The starting design is a 66-residue minibinder of three helices, directed against a 2OG-Fe(II) oxygenase from Pseudomonadota.

Target sequence: MIEPQDYPFTLKRAVPDAFCNHVNALIQSNIDQFQGNQAGGARRFMKMDYVSPDGDQVLYAMKQKLAQHFDLGDYVVPPNLKDFVGYITEGGAIHPHTDADLPGRRHVRINVLVSQPGGCVPLMENMPIAVSVGDAWLNLASQVIHATTPVKGPGFRSAISFGYQIEPARGDAFFRVHQDWMKTVRGLAA

Starting binder sequence: MSFGEKFAEEQARAFVENLKSYPKEDLRTFVATSEAELAADFENLDEFELKSIKFYAEELKKYLEE

The two are predicted to dock like this:
């Protein structure tokens, strides 16, 4: 695997340690509610209905702060758009995939890494990106194939993923920045 | 094959190249986990995801037999 590259949509130290602790405690307190593939899958997640003004204020404030930082502009948060927290144990990974748009929108996500034992490097169009615990990154989920490498070692690799459906023109502008970055990093690898 | 299928194969092959730095024993575990997840959740995966996972699982199996 080539060395992880700086991604233009990464925010280093995006969240304080207290936020990571909050999310990790949420995982442990709700461990029986996490869902995954039945056949002993190493990846589990819990969809969250309570990232809202009336629910978990810590998560809600962070969702809004990160959307503002990455300048997402106007976005829709429909009832069917889920924020989730997930963890992956040894040998698990996120498969290469994209996530669908709502009609007339672009699906993007902002992910925050809150724990990591080893491995499980995020891949953006199969380019490894440099992400540490406490960092956030904008994932152009419908336009960029994304995955992780497998988790190495015991423990949980955990992240919270905030979902947004933004204006197509803004999503397409972000995607052009991604494409220019890909040309640069592919040129260095050549 | 269609553009989508060619693109999925290219991305799955690149994914496999990223994993070749792992010990083969770890990759055997990953393949087994991925196949178990496919069997359990294939109805929740779209056609692109299913083809991609099947492709990289096959490529990893070939690599592991070398």
């Amino acid at each position: 695997m080539i060395e992880p590259q700086d991604y233009p949509f990464t925010l280093k130290r995006a969240v304080p340690d207290a936020f990571c602790n909050h999310v990790n405690a949420l995982i442990q307190s709700n461990i029986d509610q996490f869902q995954g593939n039945q056949a002993g899958g190493a990846r589990r997640f819990m969809k969250m209905d309570y990232v809202s003004p009336d629910g978990d204020q810590v998560l809600y404030a962070m969702k809004q702060k990160l959307a503002q930082h990455f300048d997402l502009g106007d976005y829709v948060v429909p009832p069917n758009l889920k924020d989730f927290v997930g963890y992956i144990t040894e040998g698990g990974a996120i498969h290469p995939h994209t996530d669908a748009d709502l009609p007339g929108r672009r699906h993007v996500r902002i992910n925050v890494l809150v724990s990591q034992p080893g491995g499980c490097v995020p891949l953006m169009e199969n380019m490894p990106i440099a992400v540490s615990v406490g960092d956030a990154w904008l994932n152009l989920a419908s336009q960029v194939i994304h995955a992780t490498t497998p988790v190495k070692g015991p423990g949980f690799r955990s992240a919270i993923s905030f979902g947004y459906q933004i204006e197509p023109a803004r999503g397409d502008a972000f995607f052009r920045v991604h494409q220019d970055w890909m040309k640069t990093v592919r040129g260095l690898a050549a | 094959m269609s553009f989508g299928e060619k693109f999925a194969e290219e991305q799955a092959r690149a994914f496999v190249e990223n994993l070749k730095s792992y010990p083969k024993e770890d990759l055997r575990t990953f393949v087994a986990t991925s196949e178990a997840e496919l069997a359990a959740d294939f109805e929740n995966l779209d056609e692109f995801e299913l083809k991609s996972i099947k492709f990289y699982a096959e490529e990893l199996k070939k690599y592991l037999e070398e």

Every structure and binding outcome described here is a computational prediction, not a measurement.

Helix 1 lays Phe15 against the target's Pro96, Leu123 and Ala147, while its Gln11 and Asn18 hydrogen-bond to target Asn126. In the following loop, binder Tyr22 meets target Thr149, Pro150 and Lys152. Glu37 on helix 2 and Tyr56 on helix 3 both hydrogen-bond to target His95. Each variant mutates the working design, the best binder so far, and is compared with it.

## Variant 1: N18E

With N18E, predicted affinity falls sharply. Asn18 touched target Met1 and Leu123 and hydrogen-bonded to the Asn126 backbone; the variant has no reliable placement. Glutamate cannot donate a side-chain hydrogen bond, and its charge probably suits this partly nonpolar site poorly.

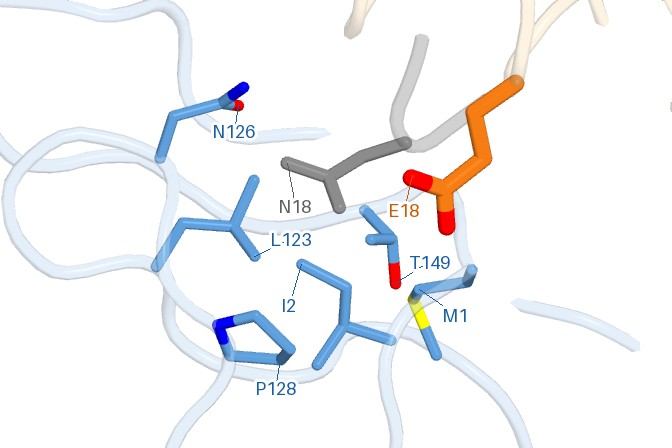
N18E, with the old side chain gray, the new one orange, and target Met1, Leu123, Asn126 and their neighbours blue. In every panel, a dashed line is a polar contact in that particular model; the text goes by what most predictions agree on, which may be fewer bonds.

## Variant 2: A36D/A40L/D41E

The modelled interface deteriorates with A36D/A40L/D41E. Glu41 adds a salt bridge to target Arg43 and a hydrogen bond to Asn37, but binder Asp36 and Leu40 make no lasting contact. The binder shifts and its Ile53 leaves target His95, which may help outweigh the gains.

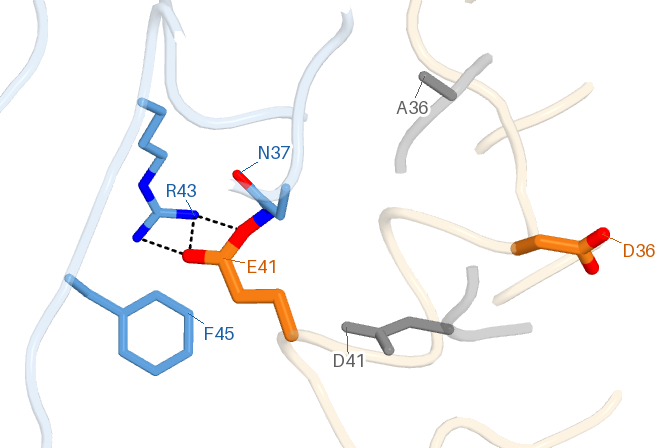
D41E and A36D near target Asn37, Arg43 and Phe45, with the old binder superimposed on the new pose.

## Variant 3: E37P/E49Q

E37P/E49Q brings a steep fall in predicted affinity. The glutamates contacted target Asn37, His95 and His97, and no dependable binding mode remains. Proline may distort helix 2, though its effect cannot be separated from that of E49Q.

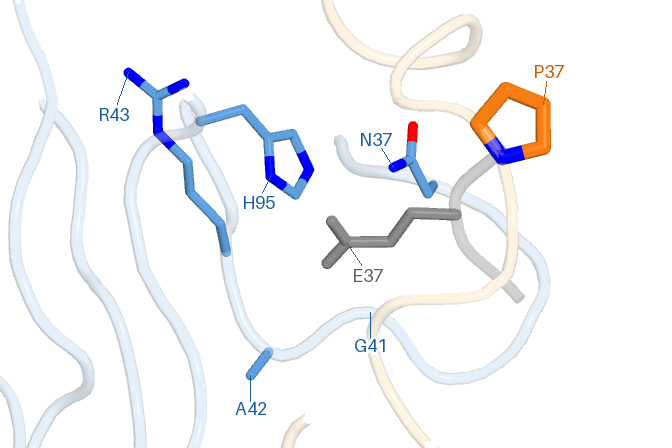
E37P overlaid on the earlier pose, near target Asn37, Arg43 and His95.

## Variant 4: E37K/Y56K

Predicted affinity drops heavily with E37K/Y56K. Both hydrogen-bond partners of target His95 are replaced, and the binder's position becomes uncertain. Charged lysines cannot accept hydrogen bonds and may be unwelcome near target Arg43.

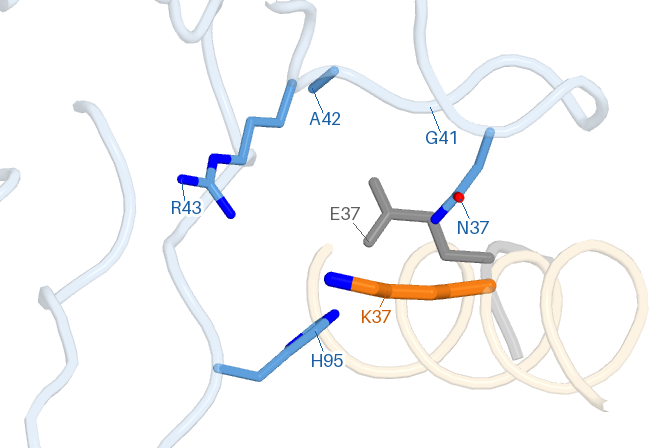
E37K overlaid on the earlier pose, near target Asn37, Arg43 and His95.

## Variant 5: F15G/N18R

Under F15G/N18R, the modelled interface deteriorates severely, leaving no convincing complex. Glycine removes the ring that covered target Pro96, Leu123 and Ala147, while arginine puts a charge at binder position 18. Either could be responsible.

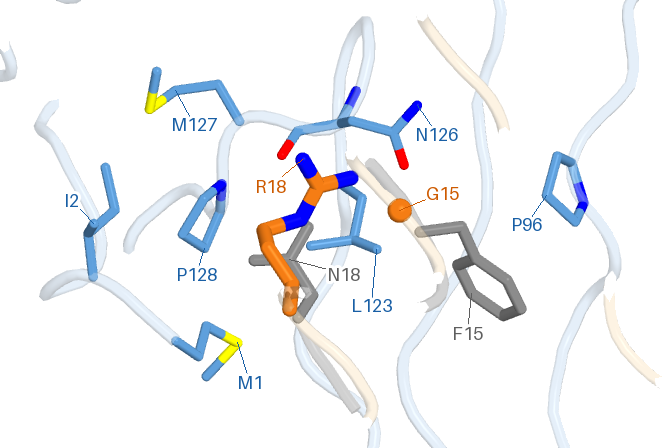
N18R and F15G placed on the earlier pose, beside target Met1, Pro96, Leu123 and Asn126.

## Variant 6: D41A/F48W/S52V

D41A/F48W/S52V lowers predicted affinity greatly. Asp41 lay against target Asn37, Phe48 against target Ile145, and Ser52 grazed target Pro96. Lost contact or added bulk could matter, but the variant is placed too uncertainly to tell.

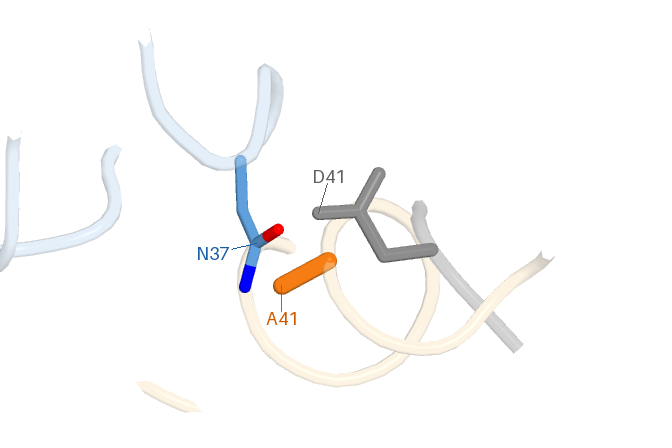
D41A placed on the earlier pose, beside target Asn37.

## Variant 7: Y22F

Predicted affinity falls with Y22F. Removing the hydroxyl costs hydrogen bonds to target Thr149 and the Pro150 backbone. The ring now touches target Met1 and Thr149, and the binder shifts, its Gln11 and Phe15 losing their bonds to target Asn126. The hydroxyl appears to help position the binder.

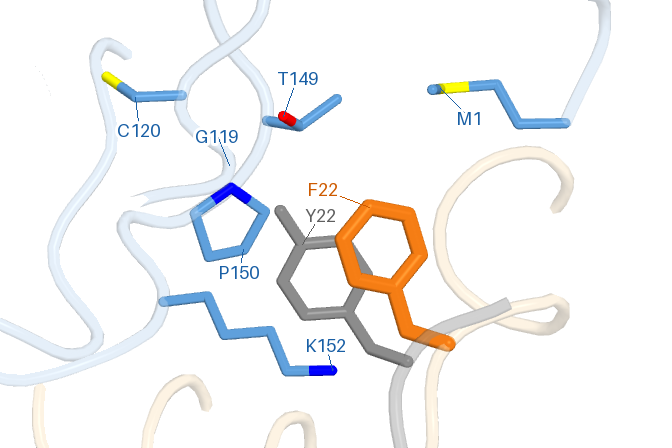
Y22F among target Met1, Thr149, Pro150 and Lys152.

## Variant 8: S34I/E37D/F48S

S34I/E37D/F48S leaves predicted affinity about level. The shorter Asp37 trades a hydrogen bond with target His95 for bonds to the backbone of Ala39 and Gly40. Binder Ser48 loses the contact with target Ile145, and Ile34, like the serine, only brushes target His95. Gains and losses may cancel, and the starting design is retained.

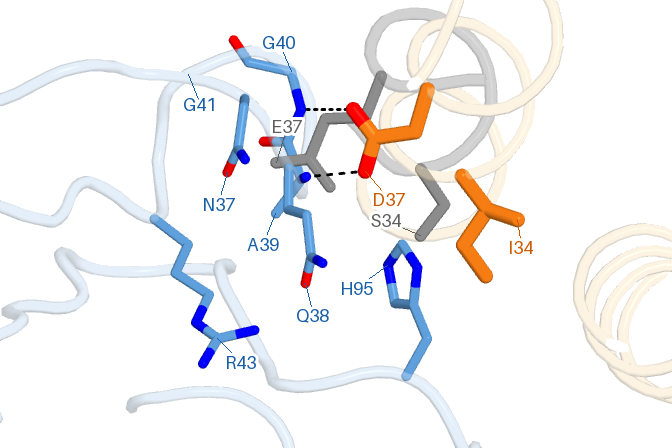
E37D and S34I near target Gln38, Ala39, Gly40 and His95.

## Variant 9: T33V

The modelled interface improves with T33V. Threonine made no consistent contact, whereas valine rests on target Gly91. Exchanging a hydroxyl for a methyl plausibly favors close packing on this glycine-rich loop. Although binder Asn18 loses touch with target Leu123, T33V enters the working design.

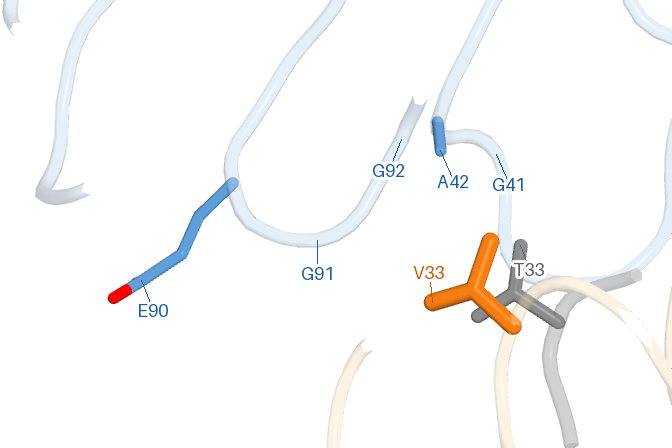
T33V beside target Gly41, Ala42 and Gly91.

## Variant 10: Q11Y/F15Y

With Q11Y/F15Y, predicted affinity rises. Tyr11 keeps glutamine's target partners, Asn126 and Ile145, and extends to Pro96 and Glu125. Binder Tyr15 retains packing with target Pro96 and Leu123 and adds a hydrogen bond to the Thr148 backbone. Rings with polar tips seem to suit this mixed surface, and both mutations are carried forward.

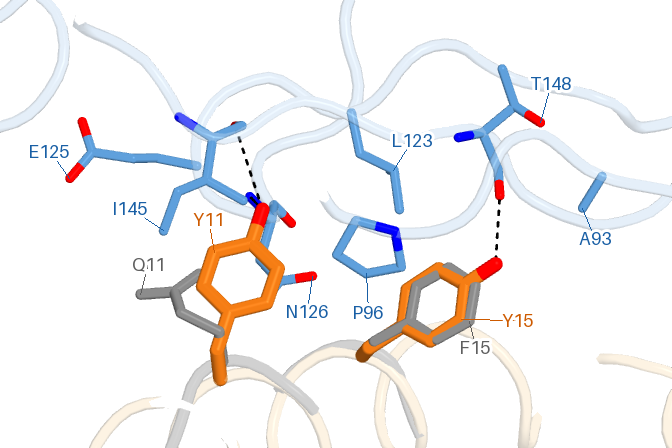
F15Y and Q11Y against target Pro96, Leu123, Asn126, Ile145 and Thr148.

## Variant 11: N18I/A57V

N18I/A57V makes little difference to predicted affinity and is not kept. Ile18 gives up the hydrogen bond to target Asn126 but packs against that residue and Met1, while binder position 57 stays out of contact. That bond therefore looks dispensable in this design.

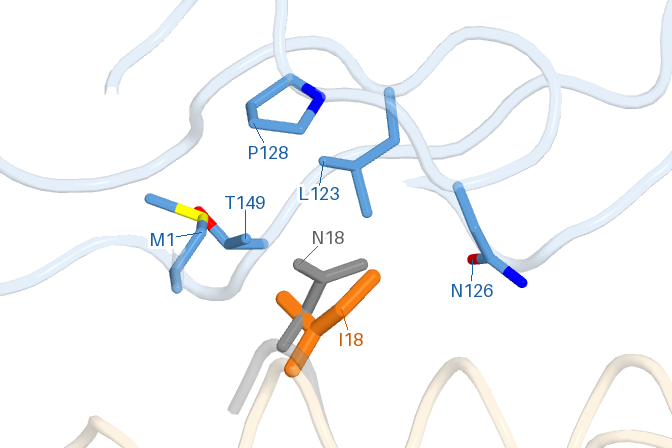
N18I beside target Met1, Leu123 and Asn126.

## Variant 12: L19V/Y22W/E37R

The modelled interface deteriorates markedly with L19V/Y22W/E37R. Val19 keeps leucine's partners, and Trp22 still covers target Thr149 and Pro150 but lacks tyrosine's hydrogen bonds. Binder Arg37 bonds to target His95 instead of Asn37. The lost bonds or the reversed charge may contribute.

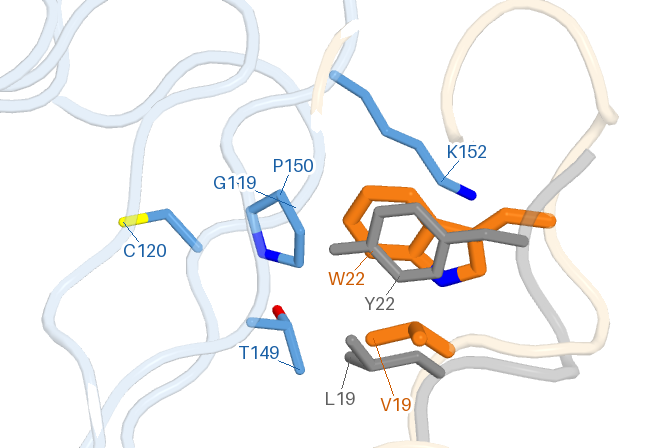
Y22W and L19V near target Gly119, Thr149, Pro150 and Lys152.

## Variant 13: Y15W/N18R/L19V

Y15W/N18R/L19V causes a large fall in predicted affinity, and no trustworthy pose emerges. Tryptophan lacks the hydroxyl available for bonding to the target's Thr148 backbone, and binder position 18 is again charged. Both are plausible causes, but neither is isolated.

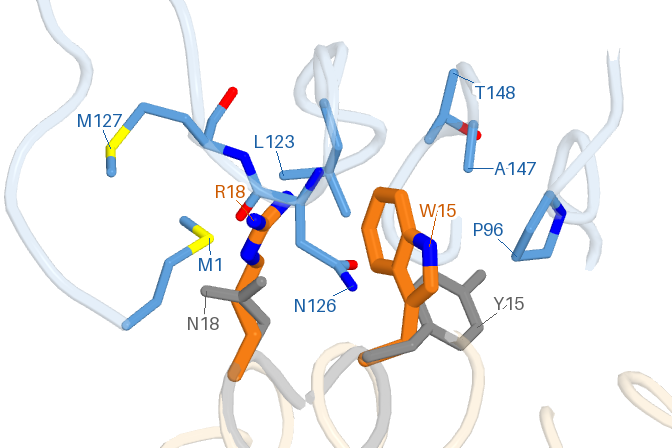
Y15W and N18R overlaid on the earlier pose, near target Pro96, Leu123, Asn126 and Thr148.

## Variant 14: N18Y/L19N

For N18Y/L19N, predicted affinity falls steeply. Tyr18 trades its bond to target Asn126 for one to the Ile2 backbone and touches Leu123, Pro128 and Thr149. Binder Asn19 hardly reaches target Thr149 and Pro150, so losing leucine's nonpolar packing may be the greater cost.

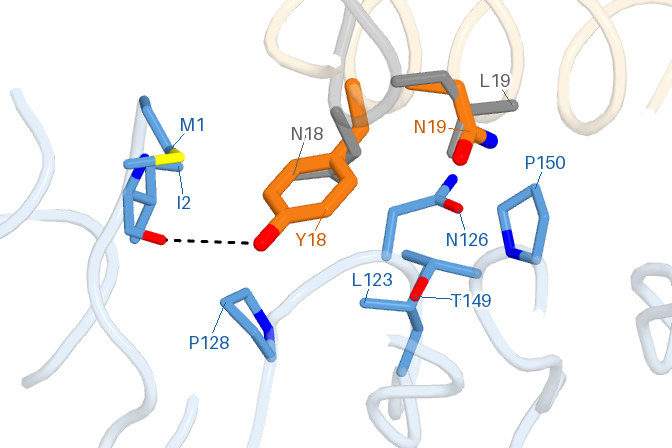
N18Y and L19N among target Ile2, Leu123, Pro128, Thr149 and Pro150.

## Variant 15: G4F/A14P/Y56D

G4F/A14P/Y56D improves the modelled interface. Tyr56 had come to only skim target His95, whereas Asp56 packs against it and forms a hydrogen bond, a natural role for a carboxylate. Binder Phe4 finds no stable partner, and Pro14 and Tyr11 loosen their hold on target Asn126 as Tyr11 bonds to target Glu125. The individual contributions are unresolved, and all three mutations join the working design.

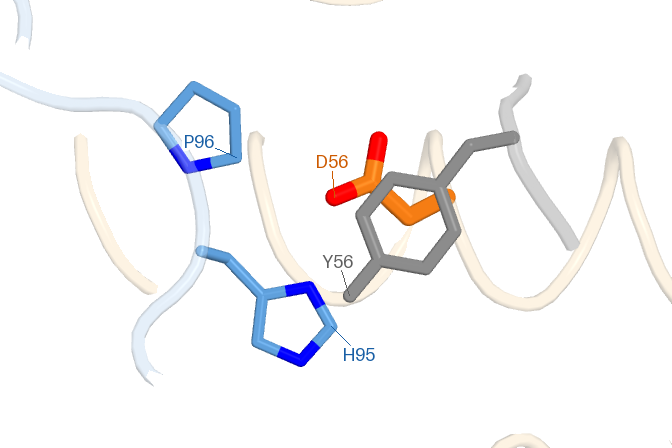
Y56D beside target His95 and Pro96.

## Variant 16: D26E/A40F/L45F

Predicted affinity rises with D26E/A40F/L45F. Unlike the leucine before it, binder Phe45 lies against the target's Arg43 and Phe45, whose flat groups suit an aromatic partner. Binder Phe40 keeps alanine's contact with target Asn37, and Glu26 remains marginal to target Lys152. Added aromatic packing may explain the gain, and the three are kept together.

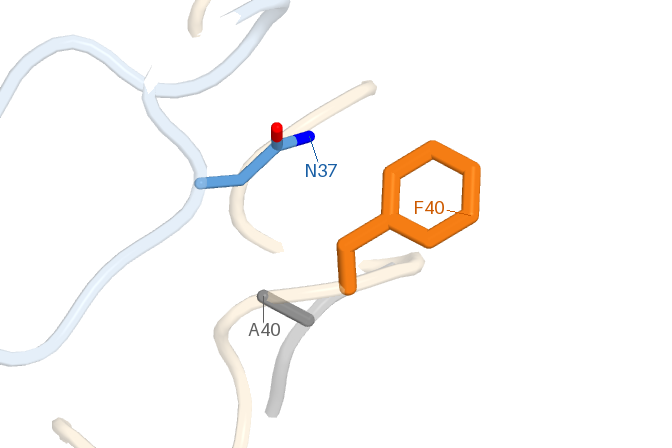
A40F beside target Asn37.

## Variant 17: E26S/T29Y/V33Q

With E26S/T29Y/V33Q, the modelled interface deteriorates greatly. Tyr29 reaches target Glu90, while Ser26 is out of contact. Gln33 bonds to the target's Ala42 backbone but loses valine's packing on Gly41 and Gly91. The binder moves and its Asp41 releases target Gly36 and Asn37, suggesting that the larger side chains fit poorly.

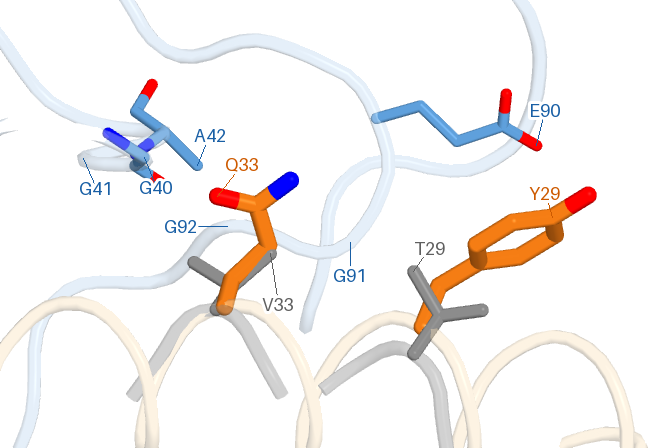
V33Q and T29Y near target Gly41, Ala42, Glu90 and Gly91.

## What the target wants

The best design is variant 16, which carries G4F/Q11Y/A14P/F15Y/D26E/T33V/A40F/L45F/Y56D. Its interface is confidently modelled, and its predicted affinity is far above that of the start.

Final binder sequence: MSFFEKFAEEYARPYVENLKSYPKEELRTFVAVSEAELAFDFENFDEFELKSIKFDAEELKKYLEE

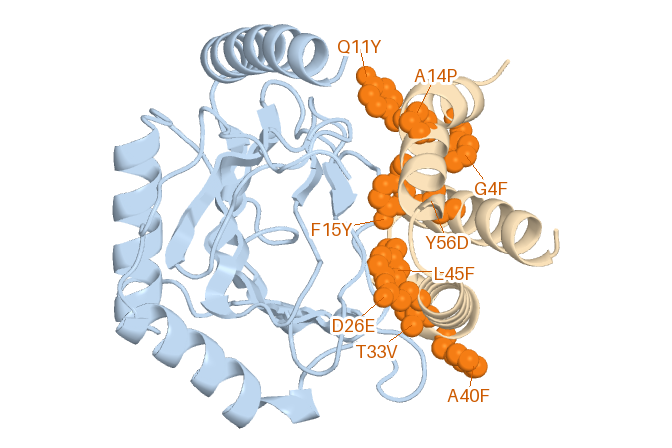
The final complex, with the target pale blue, the binder pale orange and the side chains that differ from the start as orange spheres.

Along helix 1, the predictions favor aromatic residues: Phe7, Tyr11 and Tyr15 together cover target Pro96, Leu123 and Ile145, with the tyrosines adding hydrogen bonds. Beside target Pro150, they favor a nonpolar Leu19 and tyrosine at position 22, although that tyrosine's early hydrogen bonds are absent from the final model.

On the remaining helices, they favor a compact, nonpolar Val33 against the target's glycine-rich loops. Target His95 receives packing from binder Phe30 and Ile53 and hydrogen bonds from the short, polar Ser34 and Asp56. Binder Phe40 and Asp41 hold target Asn37, while binder Phe45 and Glu49 meet target Arg43. Of the retained mutations, only T33V is tested alone.

The predictions disfavor charge at binder position 18 and loss of the Tyr22 hydroxyl. Less certainly, since these occur only in combinations, they disfavor glycine or tryptophan at 15, smaller or polar residues at 19, glutamine at 33, proline or positive charge at 37, and lysine at 56.